# Nanobody substitutions against a YCII-related domain-containing protein

The target was a YCII-related domain-containing protein from Pseudomonadota.

Target sequence: MLYASFARVRPDKVDKLQAWLAELMRRRAEVLESFRQEGTREEQAYLLPDGQGFVLVHITDADDSDQANAAYETSSLPIDIEHHAMLEECLAERLPLRPSYRCTAAGD

Starting nanobody, numbered sequentially along the chain: QVQLVESGGGSVQAGGSLRLSCAASGSISGIRVMGWYRQAPGKQRELVAAITSKGNTNYADFVKGRFTISRDNAKNTVYLQMNSLKPEDTAVYYCKATEWEEGAMYFGRSYWGQGTQVTVSS

Predicted complex (target, then binder):
Amino acid sequence: MLYASFARVRPDKVDKLQAWLAELMRRRAEVLESFRQEGTREEQAYLLPDGQGFVLVHITDADDSDQANAAYETSSLPIDIEHHAMLEECLAERLPLRPSYRCTAAGD
Amino acid sequence: QVQLVESGGGSVQAGGSLRLSCAASGSISGIRVMGWYRQAPGKQRELVAAITSKGNTNYADFVKGRFTISRDNAKNTVYLQMNSLKPEDTAVYYCKATEWEEGAMYFGRSYWGQGTQVTVSS
């Protein structure tokens, strides 16, 4: 199932967050270990400009978002600890958006 | 605005037991996981045990069945029953609660208690 999360990026942290997203791509094996804990199949992140700054758009394909979040929040993997710290430093307002439309062909 | 109030810490001899409590108050309807972390001097804070709002539990390997986390949903309180305590369990124990909205990933908001000291003497 696809899940999406949105947060404003602090204006002075955009470059730092972009560098972290690139670092995640280099550390693929560690990211896949985090995926196994979460039941995640795929994720993507976008830095969306909107005239006021940037919004981090995070899209995840996972079995269950509550299970995946619980695994992420209680993870002791170094990459997850670093990810928590980076998001805390770089993100400002979380934007509580929900799908206005959603359709899935999956039988689940 | 979530507040966490910890209690039950103290001093005990090796082999003894303690029960920690953490009561959550405020805007708590979004809290999805609560747990206990500990930090010994010179070490990083580490997970001890966590429990989801659905009752699923996660324990650190060093617990080895000695500790049990439980939740009273009516009181919005989690407990950590710590048995067979060892000097190595000496640390400040922190309660953590994390909220997220339905369908959100990674952007959860975490709240921490002030910590309660657990001291296990040999």

All structures and effects here came from computation, and none was measured experimentally.

## CDR3 and the edge of CDR2

Trial 1 made M105Q in CDR3. The methionine lay against target Y3, T60, S65 and A68, with a backbone hydrogen bond to S5. For this variant, expected binding was on par with that of the incumbent (the best design so far, here the starting one). Glutamine kept the backbone bond, hydrogen-bonded to T60 and touched S65 and N69. The polar gain may have offset lost packing against Y3 and A68.

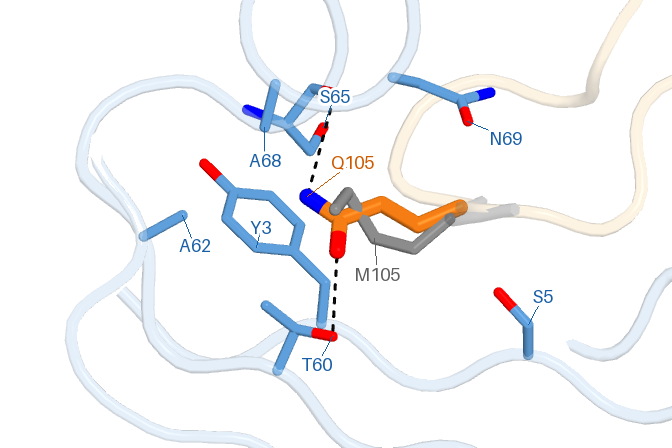
M105Q near target Y3, S5, T60 and S65, with the old side chain gray, the new one orange and target residues blue. Each close-up shows one of several predicted models, with close polar atoms joined by dashes; the discussion ignores those that don't recur across predictions.

Trial 2 made E101S, replacing a CDR3 glutamate that only grazed target P96. Predicted binding held steady. Serine grazed P96 too, suggesting that the acidic side chain had contributed little.

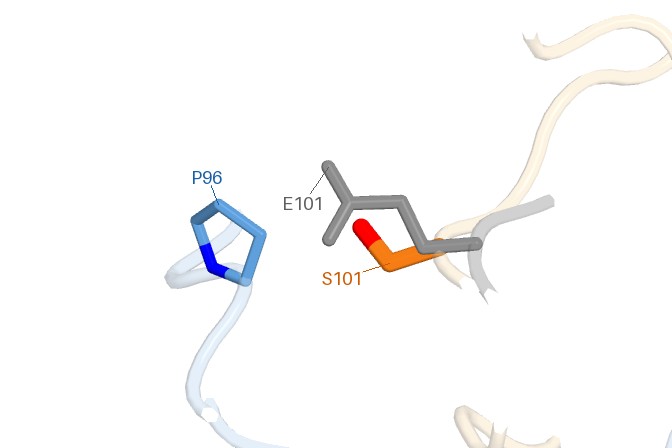
E101S beside target P96.

Trial 3 made T52L in CDR2, where threonine had marginal contact with target A70. The prediction was about equivalent to the incumbent's. Leucine reached far enough to rest on A70, but binder A50 lost its packing against target T74, so the changes may have cancelled.

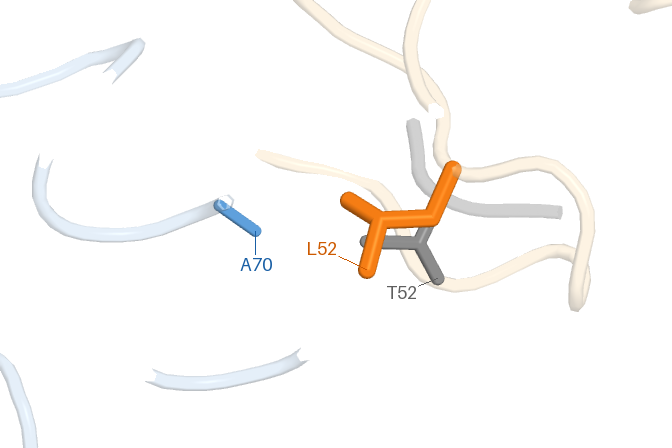
T52L beside target A70.

Trial 4 made F107Y. This CDR3 ring nestled among target S5, F6, A7, L56, H58, L87 and L91. Computed affinity stayed level. Tyrosine kept most of those neighbors, though not L56, and hydrogen-bonded to H58 and, through its backbone, to R94. Binder Y37 lost its bond to the target's E73 backbone. The largely nonpolar pocket apparently accepted a hydroxyl without rewarding it.

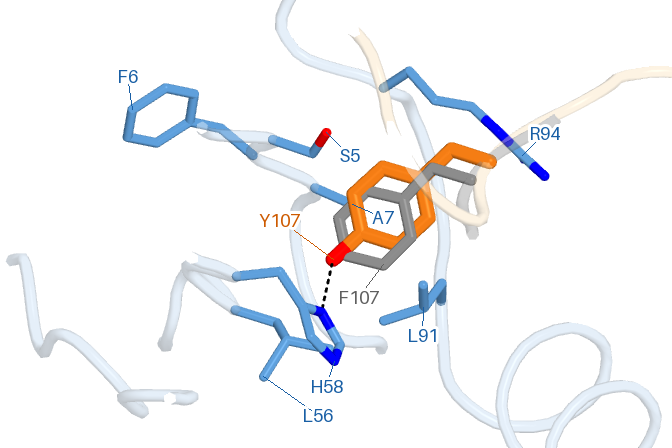
F107Y among target F6, A7, L56, H58, L91 and R94.

Trial 5 combined E101L/Y106H/S110Y in CDR3. E101 and S110 only skimmed target P96 and E73, respectively. Y106 hydrogen-bonded to target E38 and E43, leaned on H58 and Y72, and bonded to N69 through its backbone. Binding was expected to be weaker than the incumbent's. L101 settled against P96, and Y110 bonded to E73 and H84, while H106 kept the tyrosine's contacts except for E43. The design was dropped despite its added contacts, and no single substitution could be blamed.

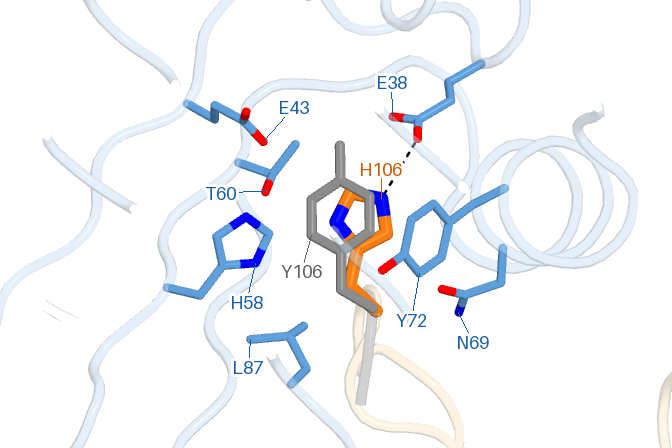
Y106H among target E38, E43, H58, N69 and Y72.

Trial 6 made W100R in CDR3. The tryptophan hydrogen-bonded to target D66 and covered a helical stretch including N69, A70 and E73. With arginine, predicted binding weakened. The model could not place this variant reliably, so no new contacts could be read. A positive charge might seem suited to these acidic neighbors, but a flexible chain probably could not replace the broad indole ring.

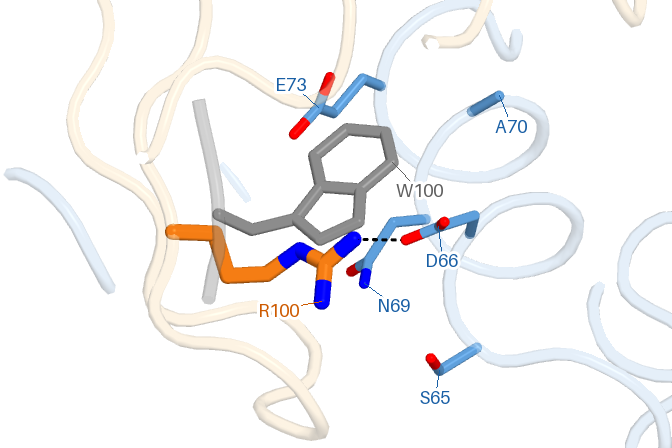
W100R near target D66, N69, A70 and E73.

Trial 7 made Y106I, removing the ring that bonded to target E38 and E43 and lay against H58 and Y72. The variant was predicted to roughly match the incumbent. Isoleucine lost the bonds to the glutamates but kept H58, Y72 and the backbone bond to N69, and added L87. Nonpolar packing seemingly could stand in for the hydroxyl's interactions.

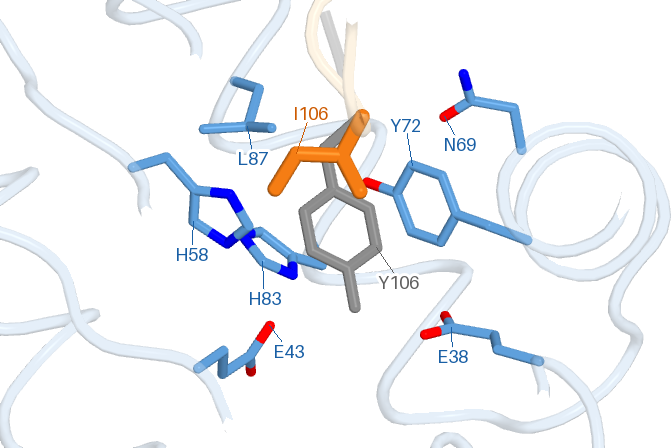
Y106I among target E38, E43, H58, Y72 and L87.

Trial 8 made S110D, where serine had only brushed target E73. Modelled affinity remained about level. Aspartate hydrogen-bonded to target H84 but brought its negative charge near E73 and E88, so attraction and repulsion plausibly balanced.

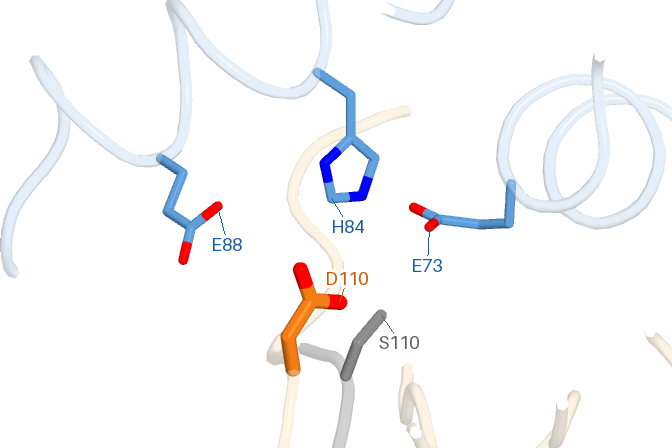
S110D near target E73, H84 and E88.

Trial 9 made T52A, trimming the CDR2 threonine at the fringe of target A70. Expected binding was comparable to the incumbent's. Alanine stayed at that fringe, and binder V33 picked up contact with A70. Since leucine had also made little difference, size seemed unimportant here. The starting design remained the incumbent.

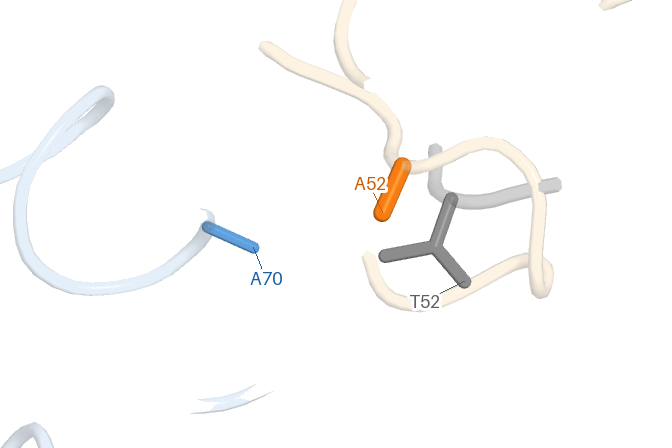
T52A beside target A70.

## CDR1 and CDR2 along the target's A70–T74 stretch

Trial 10 made V33L in CDR1, where valine rested against target E73. Predicted binding improved, and V33L was carried forward. Leucine spanned both A70 and E73, its extra reach probably covering more of the helix, although binder A50 eased away from target T74. Binder F107 also gained a backbone bond to target R94, but that had appeared in several neutral trials and was unlikely to explain the gain.

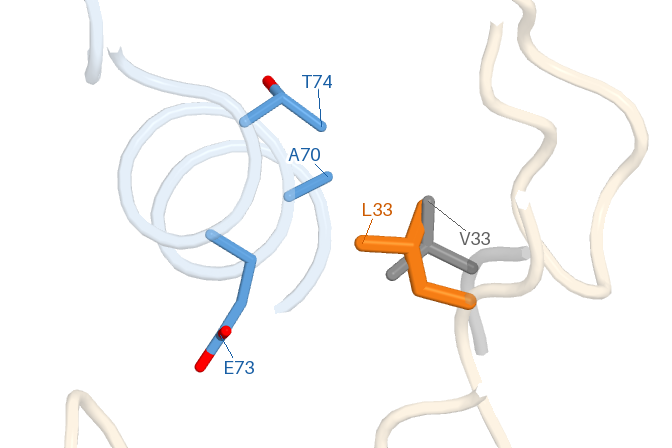
V33L near target A70, E73 and T74.

Trial 11 made A50L in CDR2, where alanine now made only glancing contact with target T74. The prediction was far worse than the incumbent's. Leucine did press against T74, but the hydrogen bonds from binder N58 to T74 and from binder Y37 to the E73 backbone disappeared. Binder K54 also switched its salt bridge from target D66 to D64. The bulkier side chain probably pushed the helix out of its close fit.

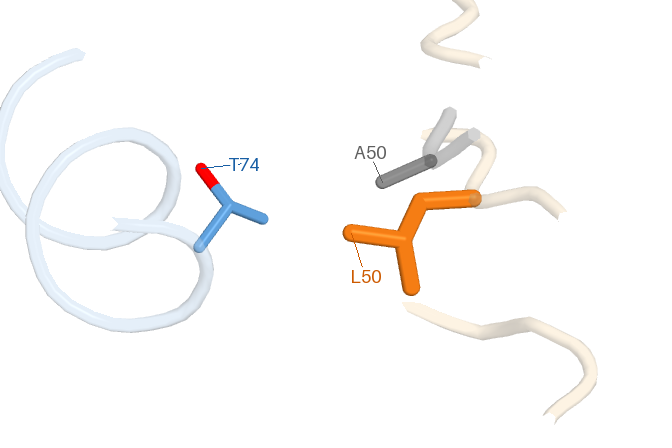
A50L beside target T74.

Trial 12 made T52S, again replacing the threonine that skirted target A70. Computed affinity was essentially unchanged, and the incumbent stayed. Serine made no lasting contact with the target, further suggesting that this position bore little load.

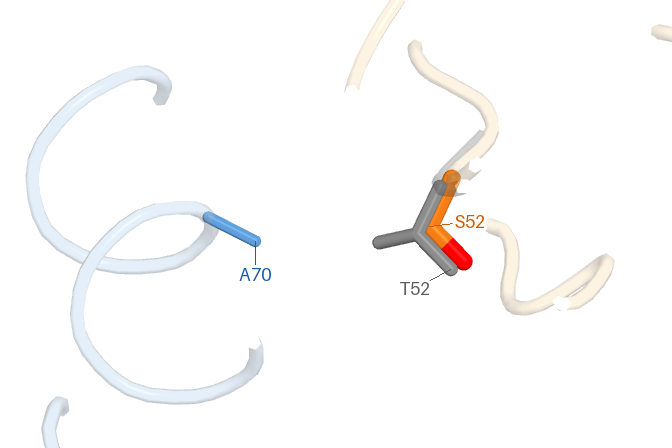
T52S beside target A70.

## The CDR3 loop and the contacts flanking it

Trial 13 made A104F. This CDR3 alanine had contributed just a backbone hydrogen bond to target N69. Binding was expected to be stronger than the incumbent's, and A104F was kept. The ring preserved that bond while reaching target A4, S5, F6, L95 and P96, and binder G108 gained a backbone bond to target R94. Phenylalanine likely buried a mostly hydrophobic patch that alanine had left uncovered.

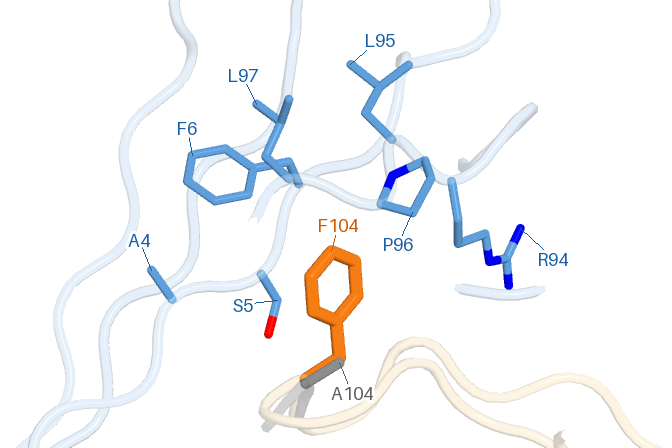
A104F among target A4, S5, F6, L95 and P96.

Trial 14 made L33N, replacing the CDR1 leucine that spanned target A70 and E73. Predicted binding weakened, so leucine stayed. Asparagine made only faint contact with E73 and T74, and a new hydrogen bond from binder T98 to E73 evidently did not compensate. Alongside the valine result, this suggested that the site needed both reach and nonpolar character.

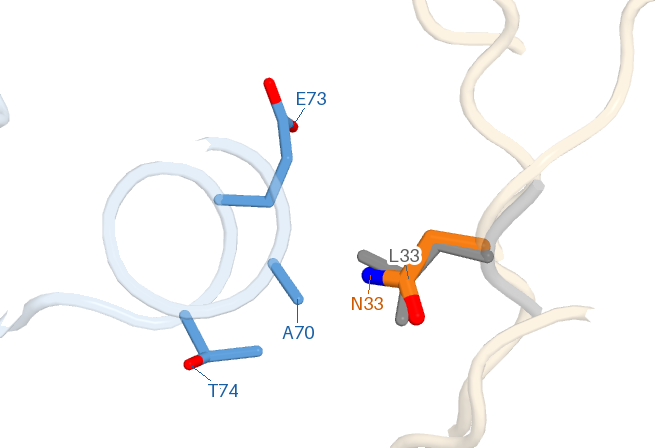
L33N near target A70, E73 and T74.

Trial 15 made W100H. In the incumbent, tryptophan hydrogen-bonded to target D66 and lay against D66 and N69. The variant was predicted to be much worse. Histidine still touched both, but its hydrogen bond moved to N69, and binder F104 lost contact with target A4, F6 and L95. New salt bridges, from binder K54 to target D64 and binder E101 to target R98, did not rescue it. Given that arginine had also fared poorly, the large indole may have helped seat the whole loop.

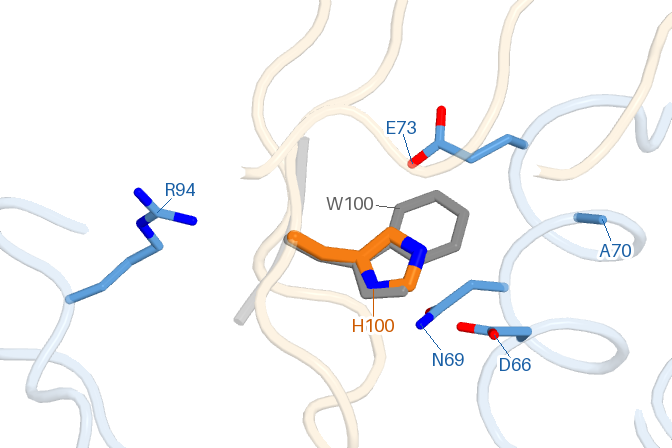
W100H near target D66, N69, A70 and E73.

Trial 16 made M105I. Methionine now touched target Y3, T60, A62, S65 and A68, with its backbone bonded to S5. Modelled affinity rose, and M105I joined the incumbent. Isoleucine kept all of this except A62, so the contacts did not explain the gain. Flexible glutamine had been neutral on the starting design, and a stiffer, branched side chain may have cost less to order on binding.

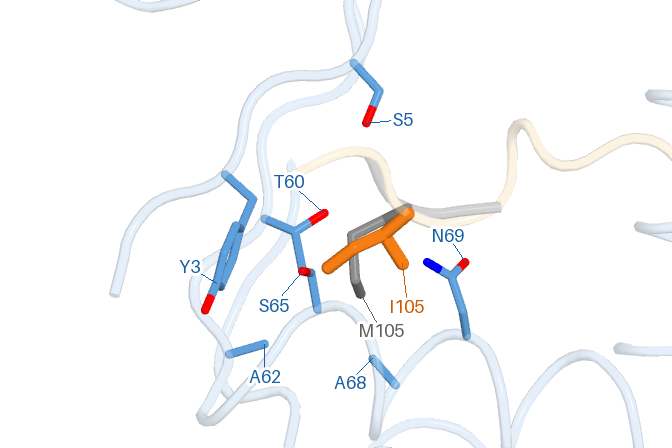
M105I among target Y3, S5, T60, A62, S65 and A68.

Trial 17 made R109K in CDR3. The arginine lay against target R94, bringing positive charges together. Expected binding was on par with the incumbent's, so arginine was retained. Lysine had no persistent target contact, and binder F104 lost touch with target P96. Reduced repulsion may have balanced the lost packing.

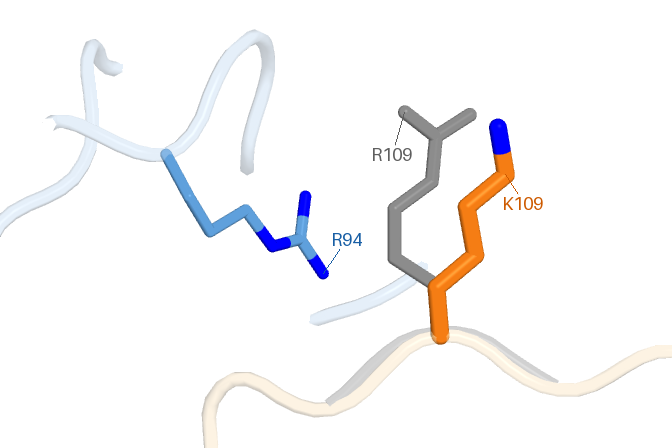
R109K beside target R94.

Trial 18 combined N58K/T98V/E101P. In CDR2, N58 hydrogen-bonded to target T74, while in CDR3, T98 rested on target E73 and E101 on P96. Predicted binding improved, and the whole set was kept. K58 lay along T74, bonding to both its side chain and its backbone. V98 kept the E73 contact, and P101 met R94 as well as P96. Binder E99 gained a salt bridge and a backbone bond to R94, although binder G108 lost its bond there and F104 left target A4. A firmer grip on T74 or a proline-stiffened loop could have helped, but no substitution was tested alone.

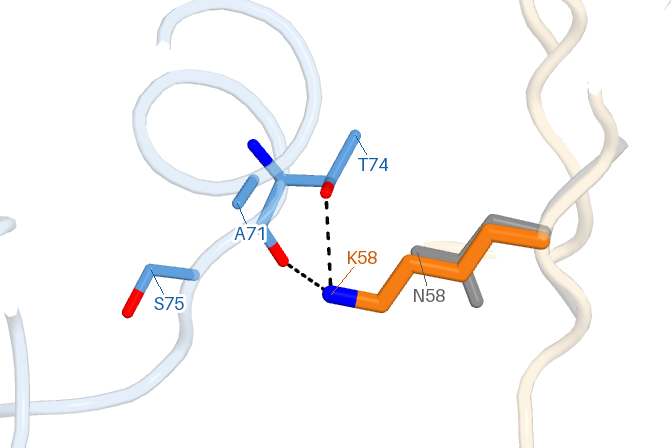
N58K near target A71, T74 and S75.

## The whole interface

The best design overall carried V33L/N58K/T98V/E101P/A104F/M105I. It was predicted to bind far better than the starting nanobody, with a confidently modelled interface.

Final sequence: QVQLVESGGGSVQAGGSLRLSCAASGSISGIRLMGWYRQAPGKQRELVAAITSKGNTKYADFVKGRFTISRDNAKNTVYLQMNSLKPEDTAVYYCKAVEWPEGFIYFGRSYWGQGTQVTVSS

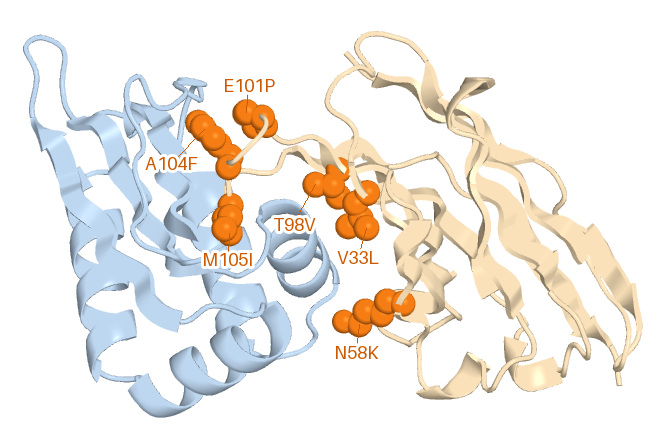
The final complex, with the target pale blue, the binder pale orange and side chains that differ from the start as orange spheres.

The predictions favored an interface carried mainly by hydrophobic CDR3 side chains. These were tryptophan at 100 against target D66 and N69, phenylalanine at 104 over F6, L95 and P96, and isoleucine at 105 beside Y3 and T60. Position 106 accepted tyrosine or isoleucine against target H58 and Y72, while 107 accepted phenylalanine or tyrosine in the pocket lined by F6, L87 and L91. Backbone bonds to target S5, N69 and R94 accompanied this packing.

Along the target helix, the models preferred leucine at binder position 33 and a small residue at 50, leaving room for binder Y37 and residue 58 to bond to target E73 and T74. K58, V98 and P101 were supported only as a set. Salt bridges joined binder K54 to target D64 and D66, K96 to E73, E99 to R94 and E102 to R98, though their individual value went untested. Position 52 was tolerant, and the single substitutions at 101, 109 and 110 changed little.

The predictions argued against bulk at 50, a polar amide at 33, arginine or histidine at 100, and the E101L/Y106H/S110Y combination. They favored covering vacant nonpolar surface on the target, provided the neighboring contacts stayed largely intact.